User: The target is a DUF6883 domain-containing protein from Selenomonas: MTLEIRGYGIAVFPKEKLTQYALNPAKDKHKAEAFYSALGYQIQDAEELMRNVSLHINDFAAVEKPDNGYGKRFQIRMALTGKNGKTANVMTAWIQDKDTEVVRLISIYVTR

The starting antibody Fv, numbered sequentially along each chain, is: VH: QVQLVQSGAEVKKPGASVKVSCKASGYNFDDLVIHWVRQAPGQGLEWMGRILFKYGNTKYAPRLQDRVTMTRDTSTSTVYMELSSLRSEDTAVYYCARLPRKSKVYWGQGTTVTVSS VL: DVVMTQSPLSLPVTLGQPASISCKSSQSVENPSGKANLNWFQQRPGQSPRRLIYEASNRDSGVPDRFSGSGSGTDFTLKISRVEAEDVGVYYCMQSFFFPYTFGQGTRLEIK

A model of the two together, with the target as the first chain:
Amino acid sequence: MTLEIRGYGIAVFPKEKLTQYALNPAKDKHKAEAFYSALGYQIQDAEELMRNVSLHINDFAAVEKPDNGYGKRFQIRMALTGKNGKTANVMTAWIQDKDTEVVRLISIYVTR
Amino acid sequence: QVQLVQSGAEVKKPGASVKVSCKASGYNFDDLVIHWVRQAPGQGLEWMGRILFKYGNTKYAPRLQDRVTMTRDTSTSTVYMELSSLRSEDTAVYYCARLPRKSKVYWGQGTTVTVSS
Amino acid sequence: DVVMTQSPLSLPVTLGQPASISCKSSQSVENPSGKANLNWFQQRPGQSPRRLIYEASNRDSGVPDRFSGSGSGTDFTLKISRVEAEDVGVYYCMQSFFFPYTFGQGTRLEIK
Repeated sequence: MTLEIRGYGIAVFPKEKLTQYALNPAKDKHKAEAFYSALGYQIQDAEELMRNVSLHINDFAAVEKPDNGYGKRFQIRMALTGKNGKTANVMTAWIQDKDTEVVRLISIYVTR
Repeated sequence: QVQLVQSGAEVKKPGASVKVSCKASGYNFDDLVIHWVRQAPGQGLEWMGRILFKYGNTKYAPRLQDRVTMTRDTSTSTVYMELSSLRSEDTAVYYCARLPRKSKVYWGQGTTVTVSS
Repeated sequence: DVVMTQSPLSLPVTLGQPASISCKSSQSVENPSGKANLNWFQQRPGQSPRRLIYEASNRDSGVPDRFSGSGSGTDFTLKISRVEAEDVGVYYCMQSFFFPYTFGQGTRLEIK
């Protein structure tokens, strides 16, 4: 999936970041359980979570991290209402290499 | 070397369509984004839209979105910009470009499109 | 659409003297981290445009250090410390924060 992040261009949000990591209890049980308990998302809901992120990400501010020389890194913390009707904060972390307009997702997780 | 090579000049009548090609070479195409920018004679630059080469996702300037279509052919490393229902105001040089945030910008050589009766 | 207004539109300059071009946006083009999505392009006669400055103040690779950019929020400036003959052309600011991306009208720099 791709989505637009205002000021940063096209973001690539691979479904695999969700199905292999963030929503996969075999990889990180605590992170996957947080998505289920907070927002009602399980591994089969990966595309629905991706759509929710895409619809709302430009409603929230991007915060740039200090430059470490490898590319532009930033985070967007979003208050999302999940499929269970609850609202929780979701952190997304992104990187743009200096040679590309494409921004790639580093991590996504439920946070305070 | 990154290169963007565009198709040749076109002369069209009002109401026709034009399709301009932009062939990219010398780069990893997974992250390639191609913008289209036009410039009417003696006028400034107008951003028309962009396409992500890998997935074909597009974003168009709202005032053109009903008439512009951008596509790509992964087998030939080529993007296309098609503008329909041409008007004399569409007479311009059409550029394809790579506009990365922090590295070198590359522009095609430009394609002159002339719309006249 | 965000309107980008340049001044002056015509700028005759004596060789070796400084030049300054103003660009004002109708809305702030800064992200919350304070980075401006403001670019400066040069178009020499008969050529495709060339980027000089990104993020308001960063010179692109291969751009001489006599070019500098400054500004924040809605007010931006491109300066040439000592104009050379090769600097003849039209200069455009462009914002890349809001869709559609928009250019200023252009400033034609000429040697008097």

All structures and binding outcomes here are computed predictions, not measurements. How does the first step, light p.Ser96Asn, fare?

Expert: It ranks far higher than the start and becomes the incumbent. Neither serine nor asparagine keeps a steady contact with the target here. Elsewhere, heavy Ser103 gains a hydrogen bond to target Asp99, heavy Tyr27 and Arg101 lose theirs to the target backbone, and heavy Asp31 leaves target Val102. These contacts do not explain so large a gain, which may come indirectly from loop shape.

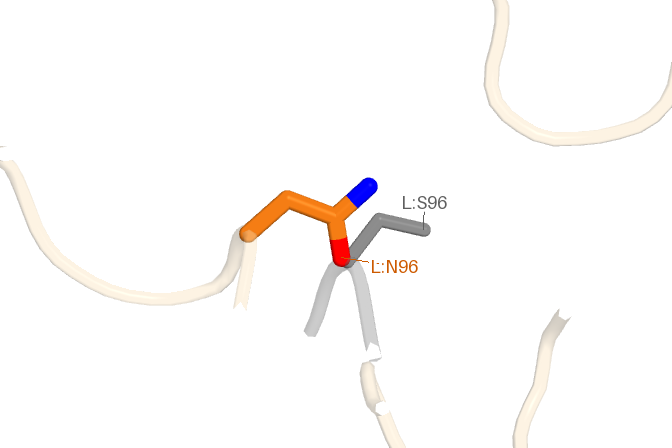
Light p.Ser96Asn has the old side chain in gray and the new in orange, with no target residue (blue in other close-ups) near enough to draw. Here and below, any dashes link polar atoms that lie close in one sampled model; the text follows the consensus of the predictions, so the two can differ.

User: With light Asn96 carried forward, what does heavy p.Arg101Ser do?

Expert: The replacement is predicted to be deleterious and is dropped. Arginine in this CDR-H3 position lies against target Gly7 and Tyr8, whereas serine has no lasting partner, probably because it is too short to reach.

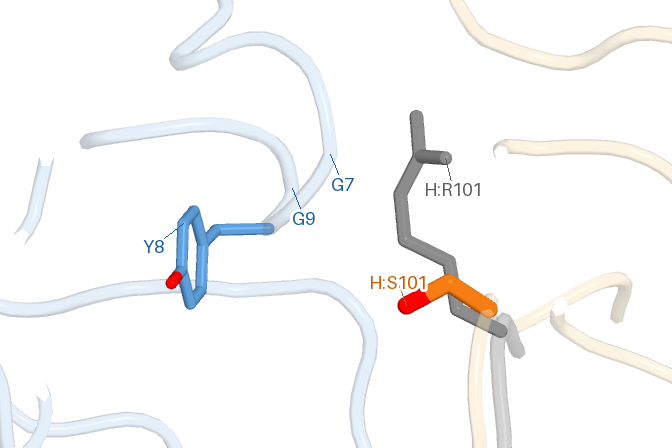
Heavy p.Arg101Ser is shown with target Gly7, Tyr8 and Gly9.

User: What about light p.Asn31Arg + light p.Ser33Asn?

Expert: The pair ranks about level with the incumbent, which stays. Both old CDR-L1 residues only graze the target. Light Arg31 now rests on target Gly7 and Tyr8 and forms a salt bridge with target Glu64, which light Asn33 also meets. However, the arginine sits near the like charge of target Lys72, and heavy Ser103 loses its hydrogen bond to target Asp99, so gains and costs may cancel.

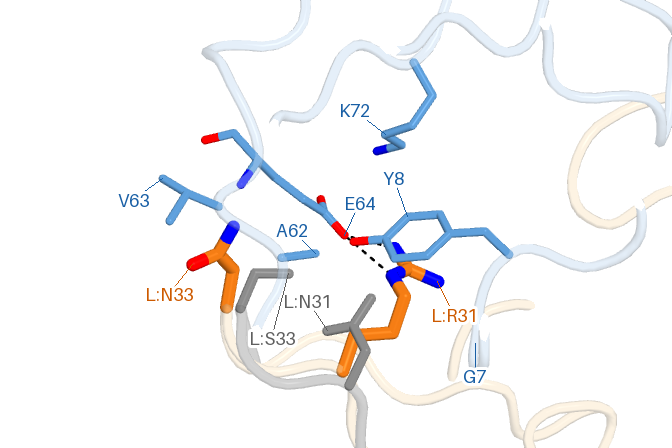
Light p.Asn31Arg + light p.Ser33Asn appear near target Gly7, Tyr8, Glu64 and Lys72, with the old binder laid onto the new pose.

User: And heavy p.Val33Ile + light p.Ser33Asn?

Expert: This step is far inferior by the score and is discarded. Heavy Val33 fits against target Ile10 and Glu101, while light Ser33 skims target Tyr8 and Ala62. The variant cannot be placed reliably on the target, so its contacts are unknown. Light Asn33 is tolerated in the previous pair, which hints at crowding by isoleucine, but neither replacement is isolated.

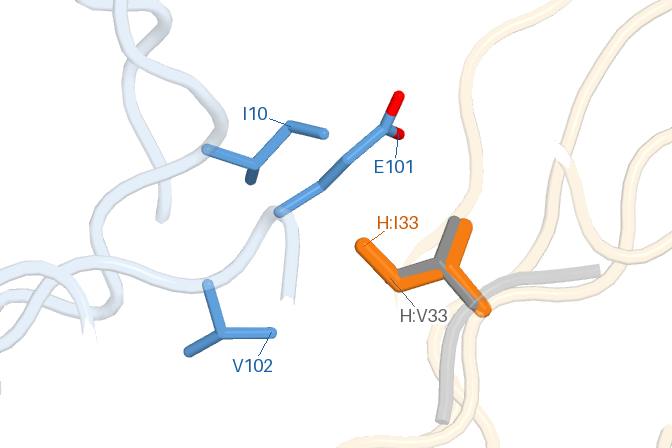
Heavy p.Val33Ile is drawn beside target Ile10, Glu101 and Val102.

User: How does heavy p.Ser103Lys compare?

Expert: It ranks lower, so serine stays. Lysine still touches target Asp99 but trades serine's hydrogen bond there for one to the backbone of target Thr100. Heavy His35 and Arg98 also lose hydrogen bonds to target Glu101 and Asp99, respectively. A positive charge looks suited to this acidic loop, yet the longer side chain seems to disturb its polar network.

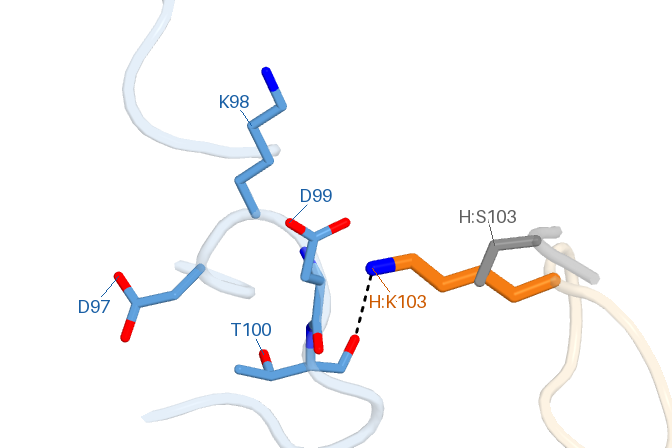
Heavy p.Ser103Lys appears with target Asp97, Lys98, Asp99 and Thr100.

User: What happens with heavy p.His35Met?

Expert: The variant is inferior by the score and is set aside. This CDR-H1 histidine lies against target Glu101 and hydrogen-bonds to it, while methionine holds no steady contact. Heavy Pro100 and Arg101 pick up contacts with that glutamate, but apparently cannot make up for a well-placed side-chain donor.

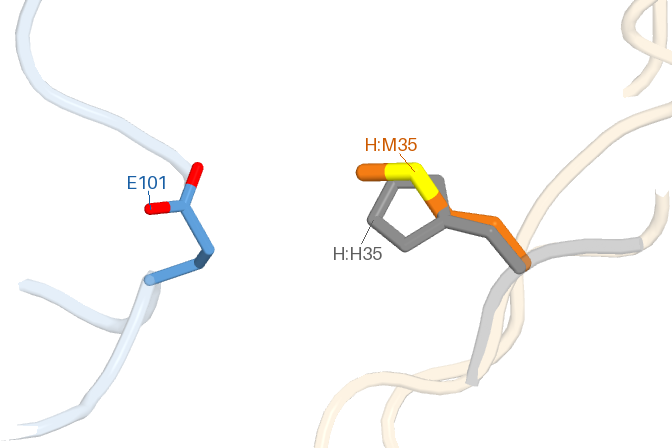
Heavy p.His35Met is shown with target Glu101.

User: Where does heavy p.Ser103Arg + light p.Asn37Glu land?

Expert: It ranks far lower, and the incumbent stands. Beforehand, heavy Ser103 hydrogen-bonds to target Asp99 and light Asn37 brushes target Gly7. Afterward, the modelled complex is too uncertain to read. A long cation at heavy 103 may be disruptive, as lysine seems to be, but the new glutamate could also be responsible.

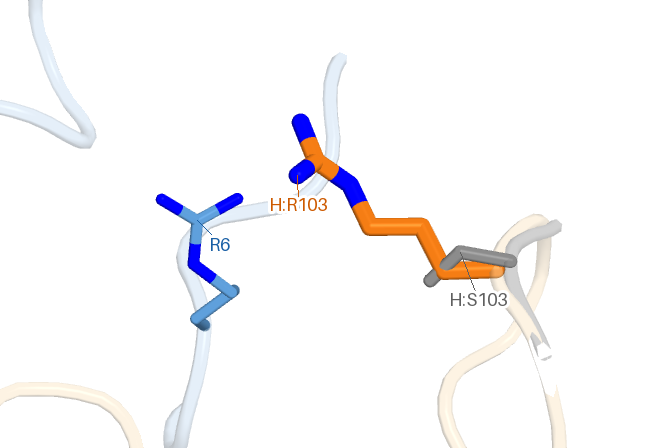
Heavy p.Ser103Arg is drawn with target Arg6, the old binder overlaid on the new pose.

User: What does heavy p.Pro100Lys give?

Expert: The prediction is strongly deleterious, so proline remains. It makes only glancing contact with target Glu101, and the lysine variant has no dependable placement. Since proline restricts the backbone, its value may lie in shaping CDR-H3 for the neighboring residues.

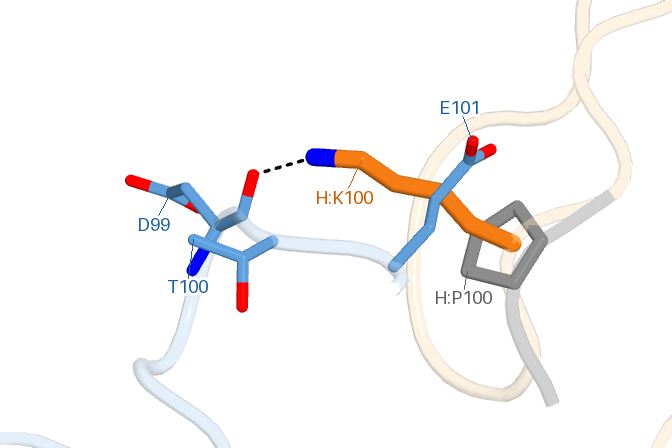
Heavy p.Pro100Lys appears beside target Asp99, Thr100 and Glu101.

User: And heavy p.Arg50Leu?

Expert: This one is predicted to be neutral and is not adopted. Either residue at this CDR-H2 position leans on target Ile10, suggesting that a hydrocarbon surface suffices. Light Phe99 takes over from heavy Val33 against that isoleucine, and heavy Ser103 loses its hydrogen bond to target Asp99, with little net effect.

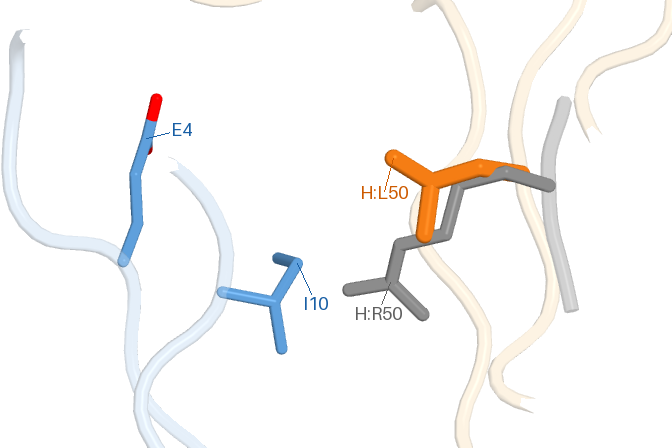
Heavy p.Arg50Leu is shown with target Glu4 and Ile10.

User: How about heavy p.Leu52Met?

Expert: The ranking hardly moves, and leucine stays. Leucine contacts target Ile10, whereas methionine meets target Val102. Exchanging one hydrophobic partner for another appears to be an even trade.

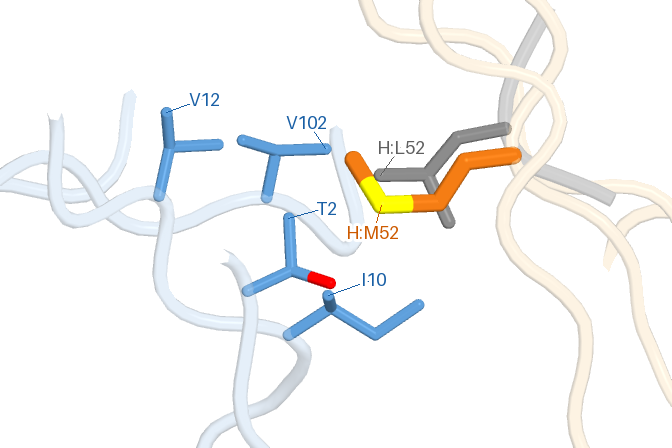
Heavy p.Leu52Met is drawn among target Thr2, Ile10, Val12 and Val102.

User: What follows from heavy p.Arg98Asn?

Expert: It is about equal by the score, leaving the incumbent in place. Arginine lies along target Asp99 and hydrogen-bonds to its backbone, while asparagine merely grazes target Glu101. The contacts do not explain why that loss costs so little.

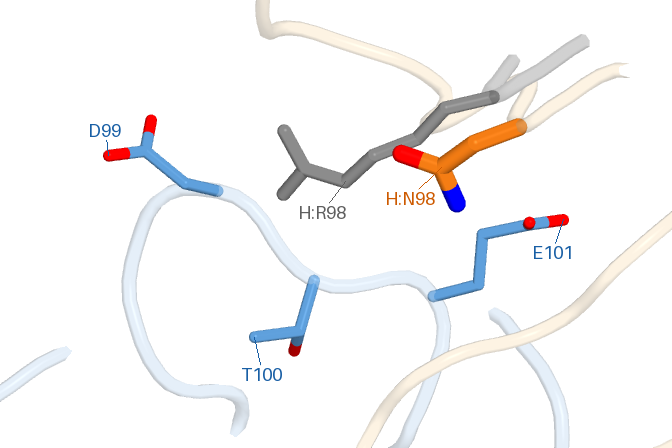
Heavy p.Arg98Asn appears with target Asp99, Thr100 and Glu101.

User: How does heavy p.Arg101Thr + heavy p.Ser103Gly do?

Expert: Together they rank lower, and neither is kept. Threonine exchanges arginine's packing against target Gly7 and Tyr8 for a hydrogen bond to the latter's backbone. Glycine gives up serine's hydrogen bond to target Asp99, although the backbone of heavy Lys104 gains one. The smaller side chains plausibly cover too little surface, but their effects cannot be separated.

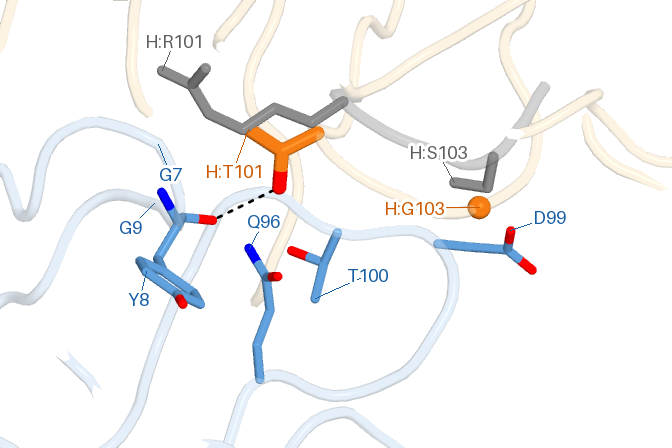
Heavy p.Arg101Thr + heavy p.Ser103Gly are shown with target Gly7, Tyr8, Gln96 and Asp99.

User: What about heavy p.Arg101Tyr + light p.Asn31Arg?

Expert: The pair is superior by the score and becomes the incumbent. The pose shifts, and heavy 101 leaves target Gly7 and Tyr8. As tyrosine, it lies against target Lys72, Gln96 and Lys98 and hydrogen-bonds to the Lys72 backbone. Light 31, previously in faint contact, now covers target Gly7 and Tyr8 and forms a salt bridge with target Glu64, despite meeting the like charge of target Lys72. The replacements may be complementary, with the ring finding new surface while arginine fills the vacated patch, so neither gets sole credit.

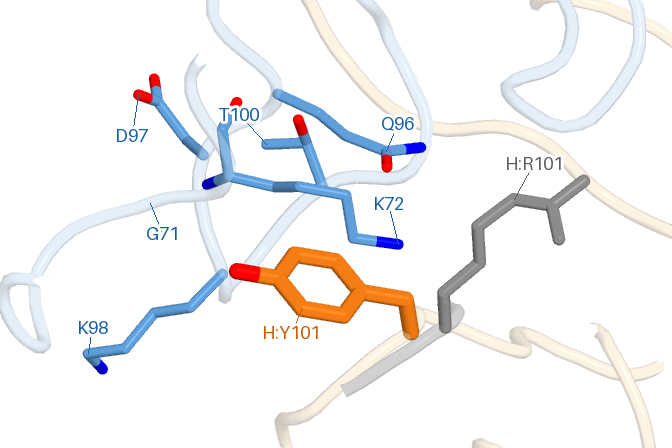
Heavy p.Arg101Tyr appears with target Gly71, Lys72, Gln96 and Lys98, the old binder superposed on the new pose.

User: Carrying both forward, how does heavy p.Leu99Val + light p.Phe97Met fare?

Expert: This step is predicted to be beneficial, and both replacements join the incumbent. Their own contacts change little: heavy 99 still skims target Glu101, and light 97 still rests on target Arg6 and Gly7. Heavy Tyr101 loses its hydrogen bond to target Lys72 but reaches target Gly71 and pairs backbones with target Thr100, while heavy Tyr55 regains contact with target Val12. Slimmer side chains may let the loops settle, though either replacement could account for that.

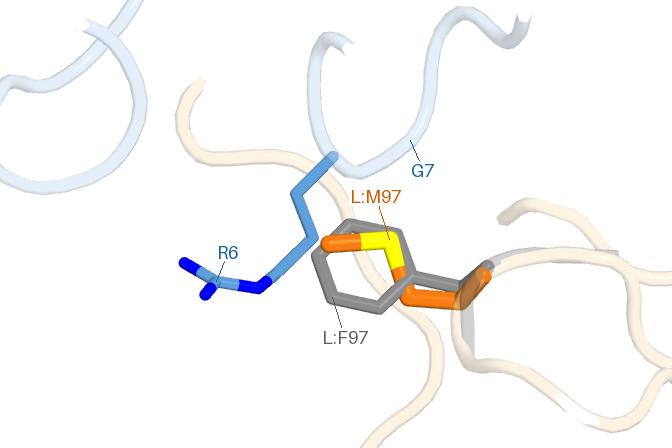
Light p.Phe97Met is drawn beside target Arg6 and Gly7.

User: And light p.Pro32Tyr + light p.Asn37Tyr?

Expert: That variant ranks far lower and is dropped. Light Tyr32 extends proline's contact with target Ala61 to target Asp59 and Phe60. Light Tyr37 hydrogen-bonds to target Tyr8, whereas asparagine bonds to the backbone of target Gly7. Light Arg31 finds new hydrogen bonds but loses its salt bridge with target Glu64 and its packing against target Gly7. The bulky rings may therefore add contacts at the expense of a better CDR-L1 arrangement.

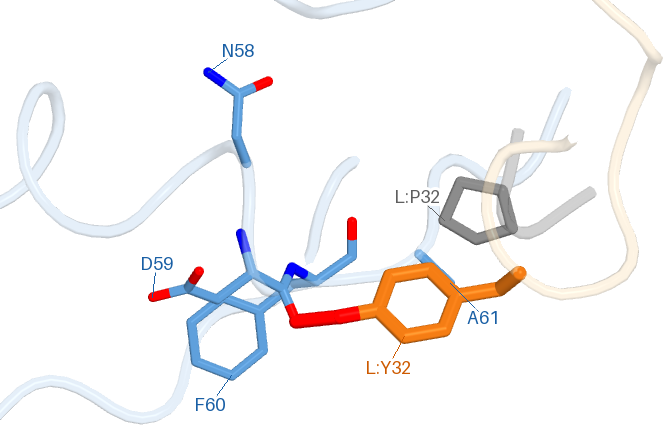
Light p.Pro32Tyr is shown with target Asn58, Asp59, Phe60 and Ala61, the old binder laid onto the new pose.

User: What is the outcome of heavy p.Asp30Glu + heavy p.Tyr55Phe?

Expert: It is predicted to be neutral, so the incumbent holds. Heavy 30 loses only a marginal contact with target Arg104. Phenylalanine preserves the ring's contact with target Val12 and adds target Thr2, suggesting that the hydroxyl is dispensable.

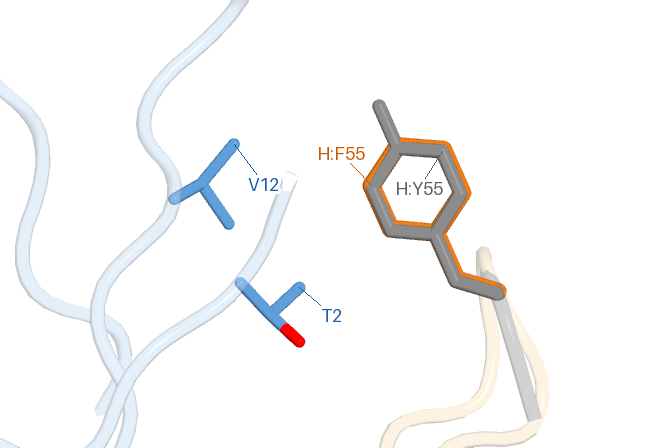
Heavy p.Tyr55Phe appears with target Thr2 and Val12.

User: Which design ranks highest overall?

Expert: It is the one carrying heavy p.Leu99Val + heavy p.Arg101Tyr + light p.Asn31Arg + light p.Ser96Asn + light p.Phe97Met. It ranks far higher than the start, and its interface is predicted with confidence.

Its sequence is: VH: QVQLVQSGAEVKKPGASVKVSCKASGYNFDDLVIHWVRQAPGQGLEWMGRILFKYGNTKYAPRLQDRVTMTRDTSTSTVYMELSSLRSEDTAVYYCARVPYKSKVYWGQGTTVTVSS VL: DVVMTQSPLSLPVTLGQPASISCKSSQSVERPSGKANLNWFQQRPGQSPRRLIYEASNRDSGVPDRFSGSGSGTDFTLKISRVEAEDVGVYYCMQNMFFPYTFGQGTRLEIK

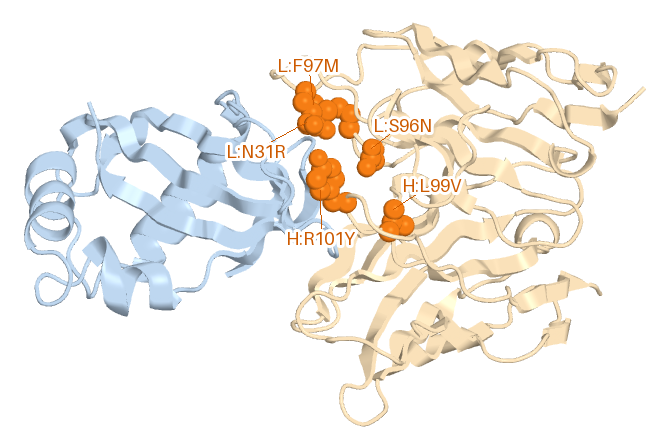
The whole final complex shows the target in pale blue, the binder in pale orange and side chains that differ from the start as orange spheres.

User: What does this target want from a binder?

Expert: The predictions favor well-placed polar partners for the target's acidic loop: heavy His35 for target Glu101 and a small serine at heavy 103 for target Asp99. Heavy 101 appears to need a large side chain. The preferred arrangement puts tyrosine there, against target Lys72, Gln96 and Lys98, together with light Arg31 over target Gly7, Tyr8 and Glu64. Light Asn96 and heavy Pro100 are strongly favored, perhaps for loop shape, and heavy Val99 and light Met97 are favored as a pair. Near target Ile10 and Val12, heavy 50, 52 and 55 tolerate the hydrophobic alternatives tried.

The predictions argue against shrinking heavy 101, putting methionine at heavy 35, or adding lysine at heavy 100 or 103 simply because the target loop is acidic. They also disfavor the combinations that enlarge heavy Val33, light Pro32 or light Asn37, although the cost of each alone remains uncertain.